Side-chain swaps in a minibinder for an Aeromonas DUF86 protein

The target is a DUF86 domain-containing protein from Aeromonas: MRTSLSRYQAELSEIRAILALRTLSNLEYRAAERILQVSIEASIGVAKHWAKTLAGHTPQDAYQAFEFLVLRGELCPDTLICWSKLIGLRNTLVHDYLNIDPRDNSQCDYSWL

The starting design is an 81-residue minibinder: MSEEEKEEVTEEIKRAFHERFREASEIIDAGMAKIRALEAASSGSSSSRERIRRAKAELYIDVMEIVQELYEEVEELLELL

This is the structural model for those sequences.
Amino acid sequence: MRTSLSRYQAELSEIRAILALRTLSNLEYRAAERILQVSIEASIGVAKHWAKTLAGHTPQDAYQAFEFLVLRGELCPDTLICWSKLIGLRNTLVHDYLNIDPRDNSQCDYSWL
Amino acid sequence: MSEEEKEEVTEEIKRAFHERFREASEIIDAGMAKIRALEAASSGSSSSRERIRRAKAELYIDVMEIVQELYEEVEELLELL
């Protein structure tokens, strides 16, 4: 996990520099989407790692990890709201990529990722 | 490591999560409001689609920076535990 992070940071800096000058190509836009998804997966991994150190076992999915941390009092409930916004943003990427209407889906199908 | 030192590390992890998630929440709210406004005003033209894509890319990049900072801060702290 940690050895790949510097590569994504470099790609992020490249994309931001391009945006200062012009619009992104289709390939550059897809790279931004991929890096966002990877970053969200990294935050899930951090939450699972933290929950594991407290519980002694790895939670089944991202929602369980964050819920466990909130129920233990390690995170305030407002963090679940922000987490759902991050998941919603990632789901927007999936719907743009697959051309699926996100309004018809429940949060539970996507939040468990 | 002493229990006092573990508690200090745990408090730093909590602070990093709360601060970074608060920042991300504000940026997502503002970015999505901009995107929705551009979509509502869209003529369907190529220039309208380009403005929407630019707003999305800017939002994605801003969020990615915050999430990557969270990852770096918290993983370093977790290795101390």

The site is mostly helical, and the binder lays two helices across it. Helix 1 sets Phe17 and Phe21 against a target patch that includes Trp50, Phe66 and Trp83, flanked by salt bridges to the target's Glu74 and Lys85. Helix 2 runs from the target's Tyr29, past Leu36 and Ser39, to Val46 and His49.

Every structure and binding outcome here is a prediction, with no experiment behind it. Each trial makes one swap in the parent sequence, meaning the best design so far, and is judged against it.

1. The predicted consequence of V67L is stronger binding. On binder helix 2, Val67 touches only the target's Ser39, while leucine also reaches Ile40 and Leu86. The longer side chain probably fills hydrophobic space that valine leaves open. Elsewhere, binder Phe17 gains contact with target Ala47, and binder Leu59 loses target Leu89. The swap joins the parent sequence.

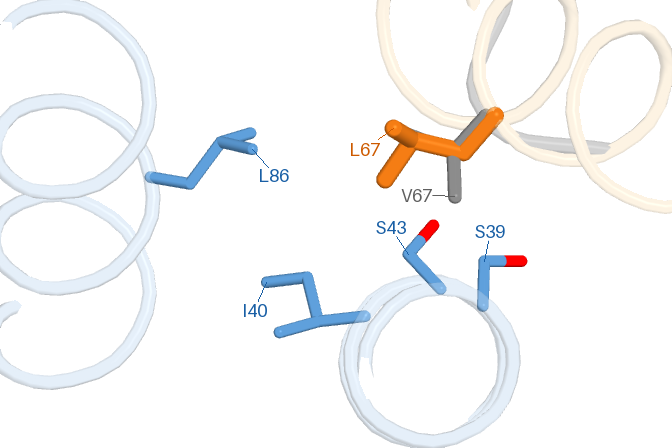
V67L, with the old side chain in gray, the new one in orange, and target residues Ser39, Ile40, Ser43 and Leu86 in blue. Here and below, any dashes link polar atoms that lie close in one sampled model; the text goes by what most predictions agree on, which may be fewer bonds.

2. In silico, the R54K variant's affinity is on par with that of the parent sequence. Arg54, on binder helix 2, rests against the target's Leu19 and hydrogen-bonds to its backbone, whereas the shorter lysine hardly reaches it. That hydrogen bond apparently contributes little. With no gain from the swap, Arg54 stays.

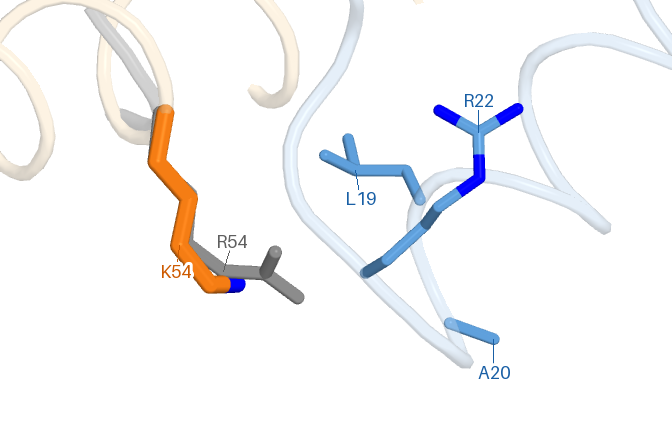
R54K beside the target's Leu19, Ala20 and Arg22.

3. K14H is flagged for lower predicted affinity. Lys14, on binder helix 1, lies against the target's Trp50 and forms a salt bridge with Glu74. Histidine touches both but offers Glu74 hydrogen bonds in place of the charge pair, plausibly a poor trade. Binder His18 also loses its hydrogen bond to the backbone of target Cys76, and binder Phe17 loses target Ala47. The swap is dropped.

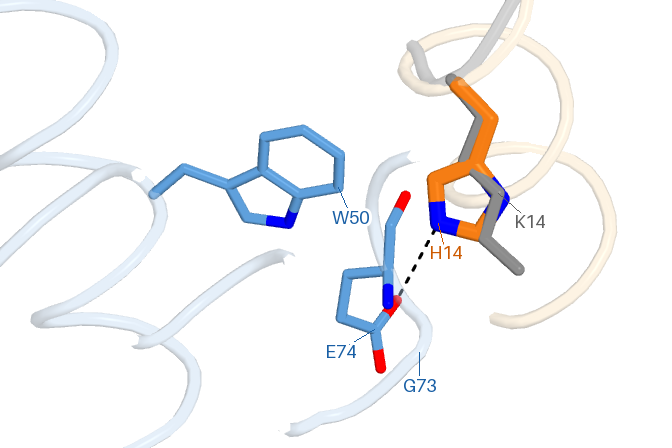
K14H beside the target's Trp50, Gly73 and Glu74.

4. For K56N, the computed binding call is unchanged from the parent sequence. Lys56, on binder helix 2, leans on the target's Tyr29 and pairs with Asp96. Neutral asparagine keeps the ring contact and gives up the salt bridge, which suggests that this particular charge pair is dispensable. The parent sequence keeps lysine.

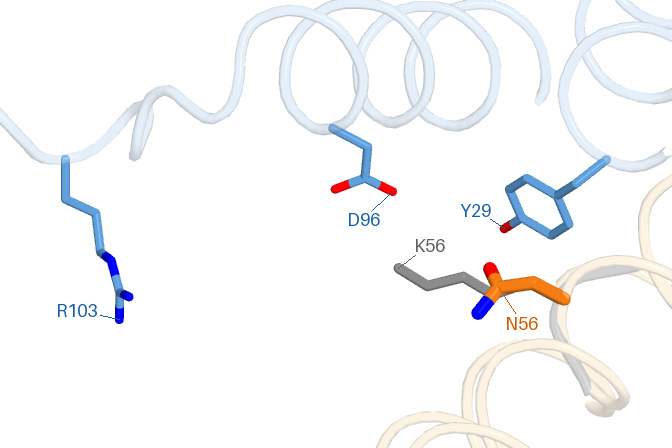
K56N with the target's Tyr29, Asp96 and Arg103.

5. Computationally, the binder carrying Y60W binds less well than the parent sequence. Tyr60, on binder helix 2, sits among the target's Tyr29, Glu33, Leu36, Leu89 and Leu93. Tryptophan keeps these neighbors but loses a hydrogen bond to Tyr29, and binder Lys56 and Ala57 lose touch with that same residue. The larger ring may be disturbing the packing around it, and it is not kept.

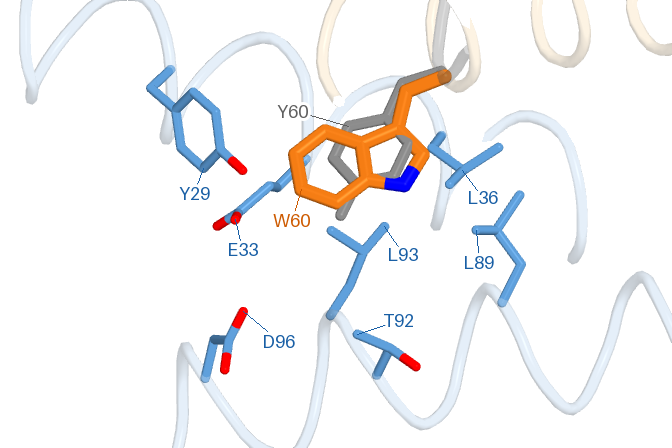
Y60W among the target's Tyr29, Glu33, Leu36, Leu89 and Leu93.

6. Adding K14R to the binder should make binding tighter. Like lysine, arginine lies against the target's Trp50 and forms a salt bridge with Glu74, so the contacts alone do not explain the gain. Its flat, charged guanidinium group may suit an aromatic ring and a carboxylate especially well, which would also fit the poorer showing of mostly neutral histidine. Arg14 is carried forward with Leu67.

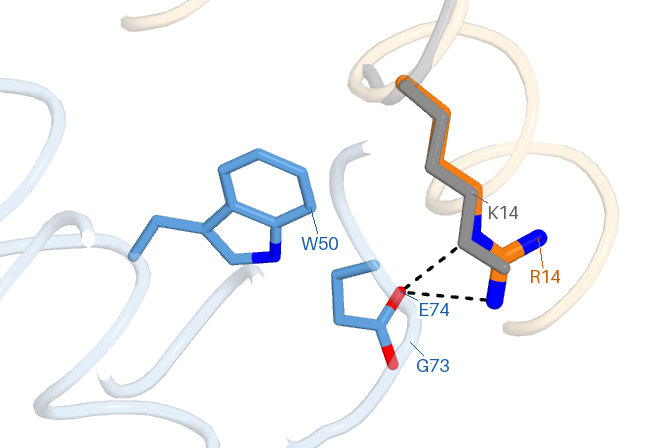
K14R beside the target's Trp50, Gly73 and Glu74.

7. The modelled consequence of I13M is weaker binding. On binder helix 1, either side chain touches the target's Trp50, and the differences appear on helix 2. Binder Gln68 loses a hydrogen bond to target Ser39, and binder Glu75 loses both its contact with target Val46 and its hydrogen bond to His49. These losses may outweigh a new contact between binder Leu81 and target Thr53, though how the swap causes them is unclear. Ile13 stays.

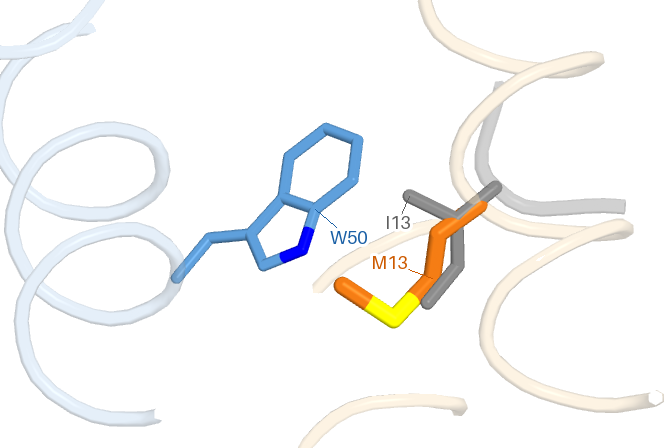
I13M next to the target's Trp50.

8. In silico, the M64A variant's affinity improves over the parent sequence. Met64, on binder helix 2, contacts the target's Leu12, Ala32, Ile35 and Leu36, and alanine retains only the last two. However, binder Ile61 now reaches target Ala32 and Ile35, and binder Ala57 meets target Leu19, while binder Arg53 loses a hydrogen bond to the backbone of target Leu24. Removing bulk probably lets the neighboring side chains settle closer. Ala64 enters the parent sequence alongside Arg14 and Leu67.

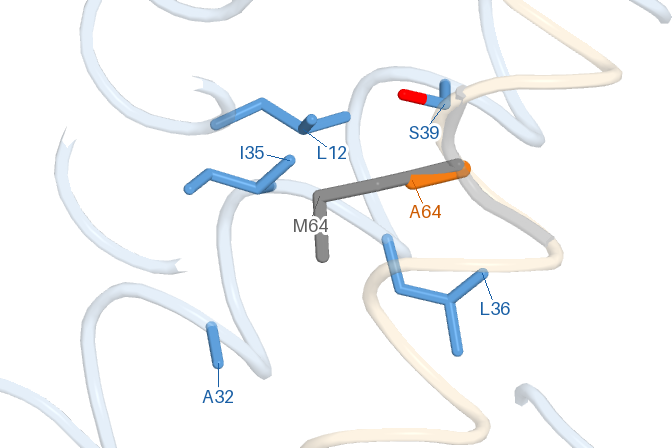
M64A facing the target's Leu12, Ala32, Ile35, Leu36 and Ser39.

9. With Q68M, predicted affinity stays flat. Gln68, on binder helix 2, touches the target's Leu5 and Gln9 and hydrogen-bonds to Ser39. Methionine touches all three and adds Tyr8, but gives up the hydrogen bond, and binder Tyr71 loses contact with target Arg2. The gains and losses may simply cancel, and Gln68 remains.

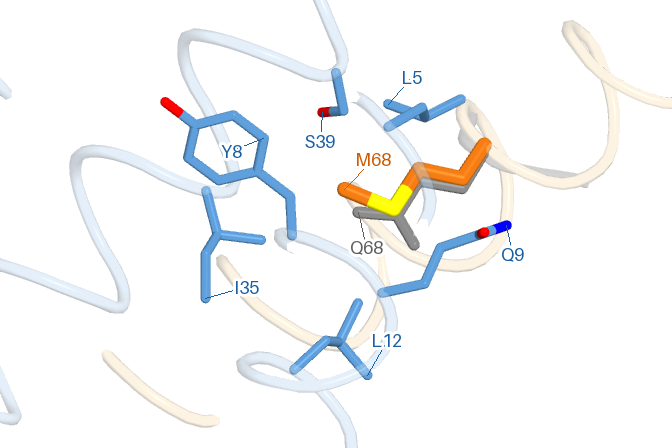
Q68M near the target's Leu5, Tyr8, Gln9 and Ser39.

10. The binding call for V63L is no predicted change. Val63, on binder helix 2, meets the target's Leu36 and Leu89, and leucine exchanges Leu89 for Leu86. Meanwhile, binder Tyr60 loses target Leu89 and binder Ile61 loses target Ile35. Unlike at position 67, the extra carbon seems only to rearrange the packing, so valine stays.

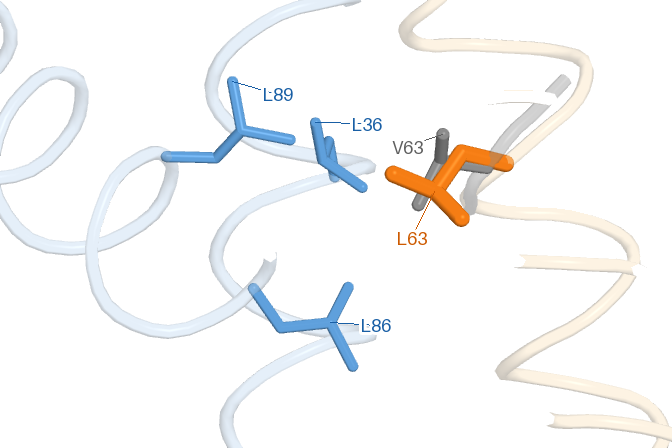
V63L among the target's Leu36, Leu86 and Leu89.

11. Computationally, the binder carrying Y71F binds comparably to the parent sequence. At this helix 2 position, both rings contact the target's Arg2, Leu5, Ala42 and Val46. The swap removes only the hydroxyl group, which therefore appears to matter little. Tyr71 is retained.

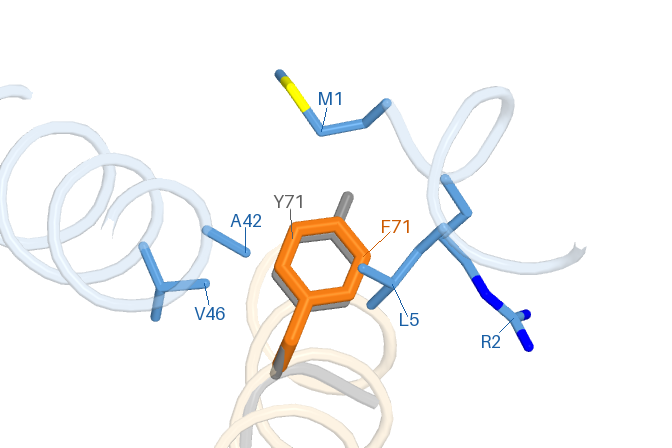
Y71F with the target's Arg2, Leu5, Ala42 and Val46.

12. Putting I61Y into the binder is expected to weaken binding. Ile61, on helix 2, nestles among the target's Leu12, Ile15, Arg16, Ala32 and Ile35, while tyrosine keeps only Ala32 and Ile35. Binder Ala57 also loses target Leu19 and Tyr29, and binder Glu65 loses target Leu12. The ring is probably too large for this space, and a new hydrogen bond from binder Arg54 to the backbone of target Arg22 does not make up for it. The swap is set aside.

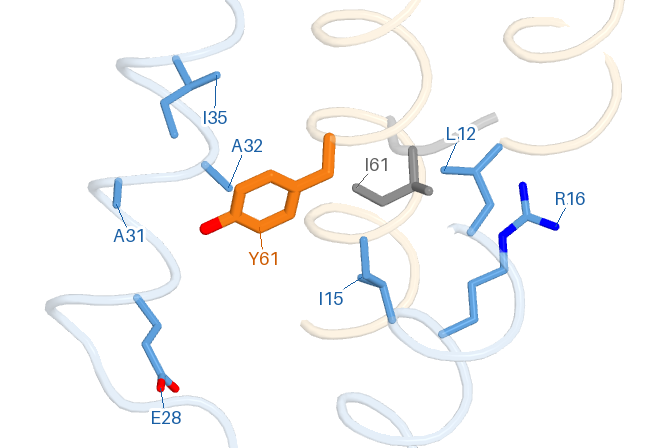
I61Y with the target's Leu12, Ile15, Arg16, Ala32 and Ile35.

13. The predicted consequence of I61V is preserved binding. Valine keeps isoleucine's contacts with the target's Leu12, Ile15 and Arg16 and lets go of Ala32 and Ile35. This is the reverse of tyrosine's pattern, suggesting that the Leu12 side of the pocket matters more and that a compact, branched side chain is enough to serve it. Ile61 stays.

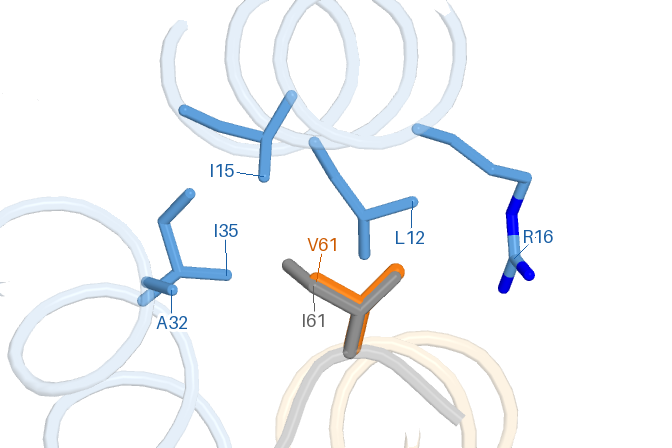
I61V with the target's Leu12, Ile15, Arg16, Ala32 and Ile35.

14. In silico, the A57V variant's affinity is about level with the parent sequence. Ala57, on binder helix 2, touches the target's Leu19 and Tyr29, and valine adds Leu24 and Ala32. Binder Tyr60 gains a hydrogen bond to target Asp96, but it and binder Lys56 lose target Tyr29, and binder Ile61 loses target Ala32. Valine seems to gain its contacts at its neighbors' expense, and alanine is kept.

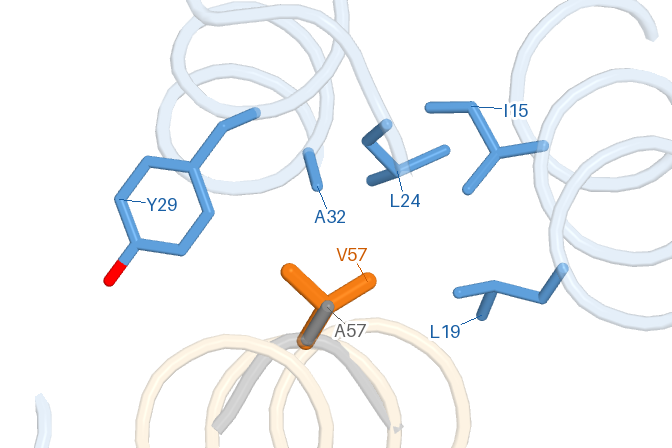
A57V near the target's Leu19, Leu24, Tyr29 and Ala32.

15. Y60E registers as flat in predicted affinity. Glutamate keeps tyrosine's contacts with the target's Ala32, Glu33, Leu36 and Leu93 but loses Tyr29 and Leu89. It hydrogen-bonds to the backbone of Glu33 while sitting close to that residue's negative charge. Among other shifts, binder Glu50 now touches and hydrogen-bonds to target Tyr29, which may compensate. Position 60 apparently tolerates losing its ring better than enlarging it. Tyr60 remains.

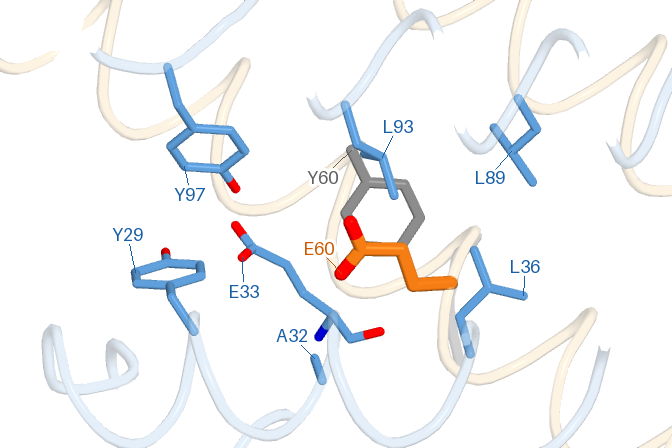
Y60E among the target's Tyr29, Ala32, Glu33, Leu36, Leu89 and Leu93.

16. For Y71V, the modelled binding call is unchanged. Valine holds on to the target's Leu5, Ala42 and Val46 and trades Arg2 for Ser43. Hydrogen bonds from binder Glu72 to target Gln9 and from binder Glu75 to target His49 disappear at no evident cost. Together with Y71F, this suggests that nonpolar contact suffices here, with or without a ring. The parent sequence keeps Tyr71.

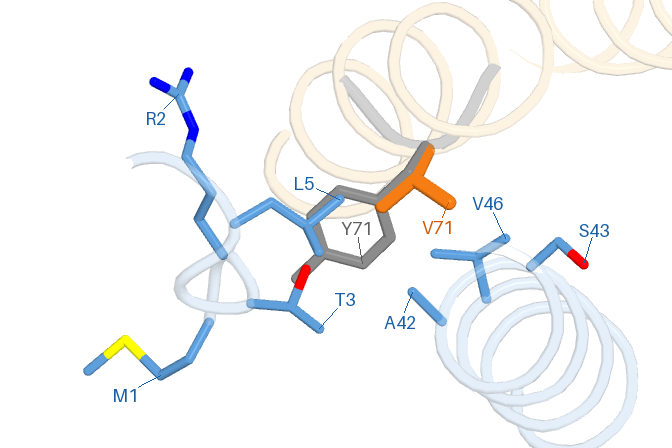
Y71V with the target's Arg2, Leu5, Ala42, Ser43 and Val46.

The best design overall carries K14R/M64A/V67L. Its predicted binding is far better than the starting design's, and its interface is modelled with confidence.

Its sequence is: MSEEEKEEVTEEIRRAFHERFREASEIIDAGMAKIRALEAASSGSSSSRERIRRAKAELYIDVAEILQELYEEVEELLELL

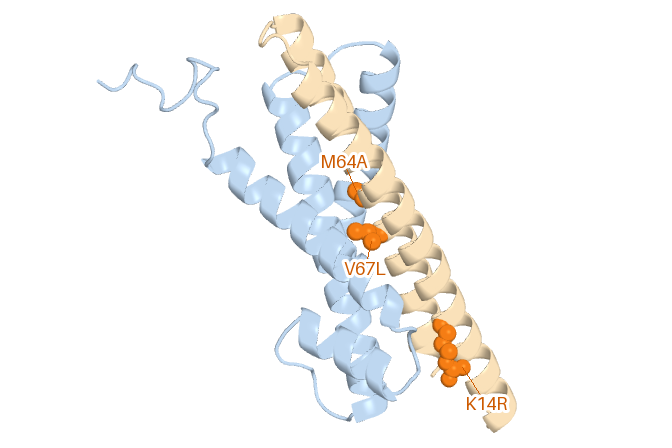
The final complex, with the target in pale blue, the binder in pale orange and the side chains changed by K14R/M64A/V67L as orange spheres.

So what does this target want from a binder? Along helix 2, the predictions favor nonpolar side chains sized to their spaces: leucine at 67 to reach the target's Ile40 and Leu86, alanine at 64 over its Ile35 and Leu36, and isoleucine or valine at 61 against its Leu12, Ile15 and Arg16. On helix 1, they favor isoleucine at 13 and a positive charge at 14, preferably arginine, beside the target's Trp50 and Glu74. Binder Phe17 and Phe21 also make broad contact in the model, although no trial tests them.

Binder positions 54, 56, 57, 63, 68 and 71 accept the alternatives tried with little predicted change, as position 60 accepts glutamate. The predictions argue against larger rings at 60 and 61, histidine at 14, and methionine at 13 or 64. Against this surface, they favor side chains that reach the target while leaving their neighbors room to do the same.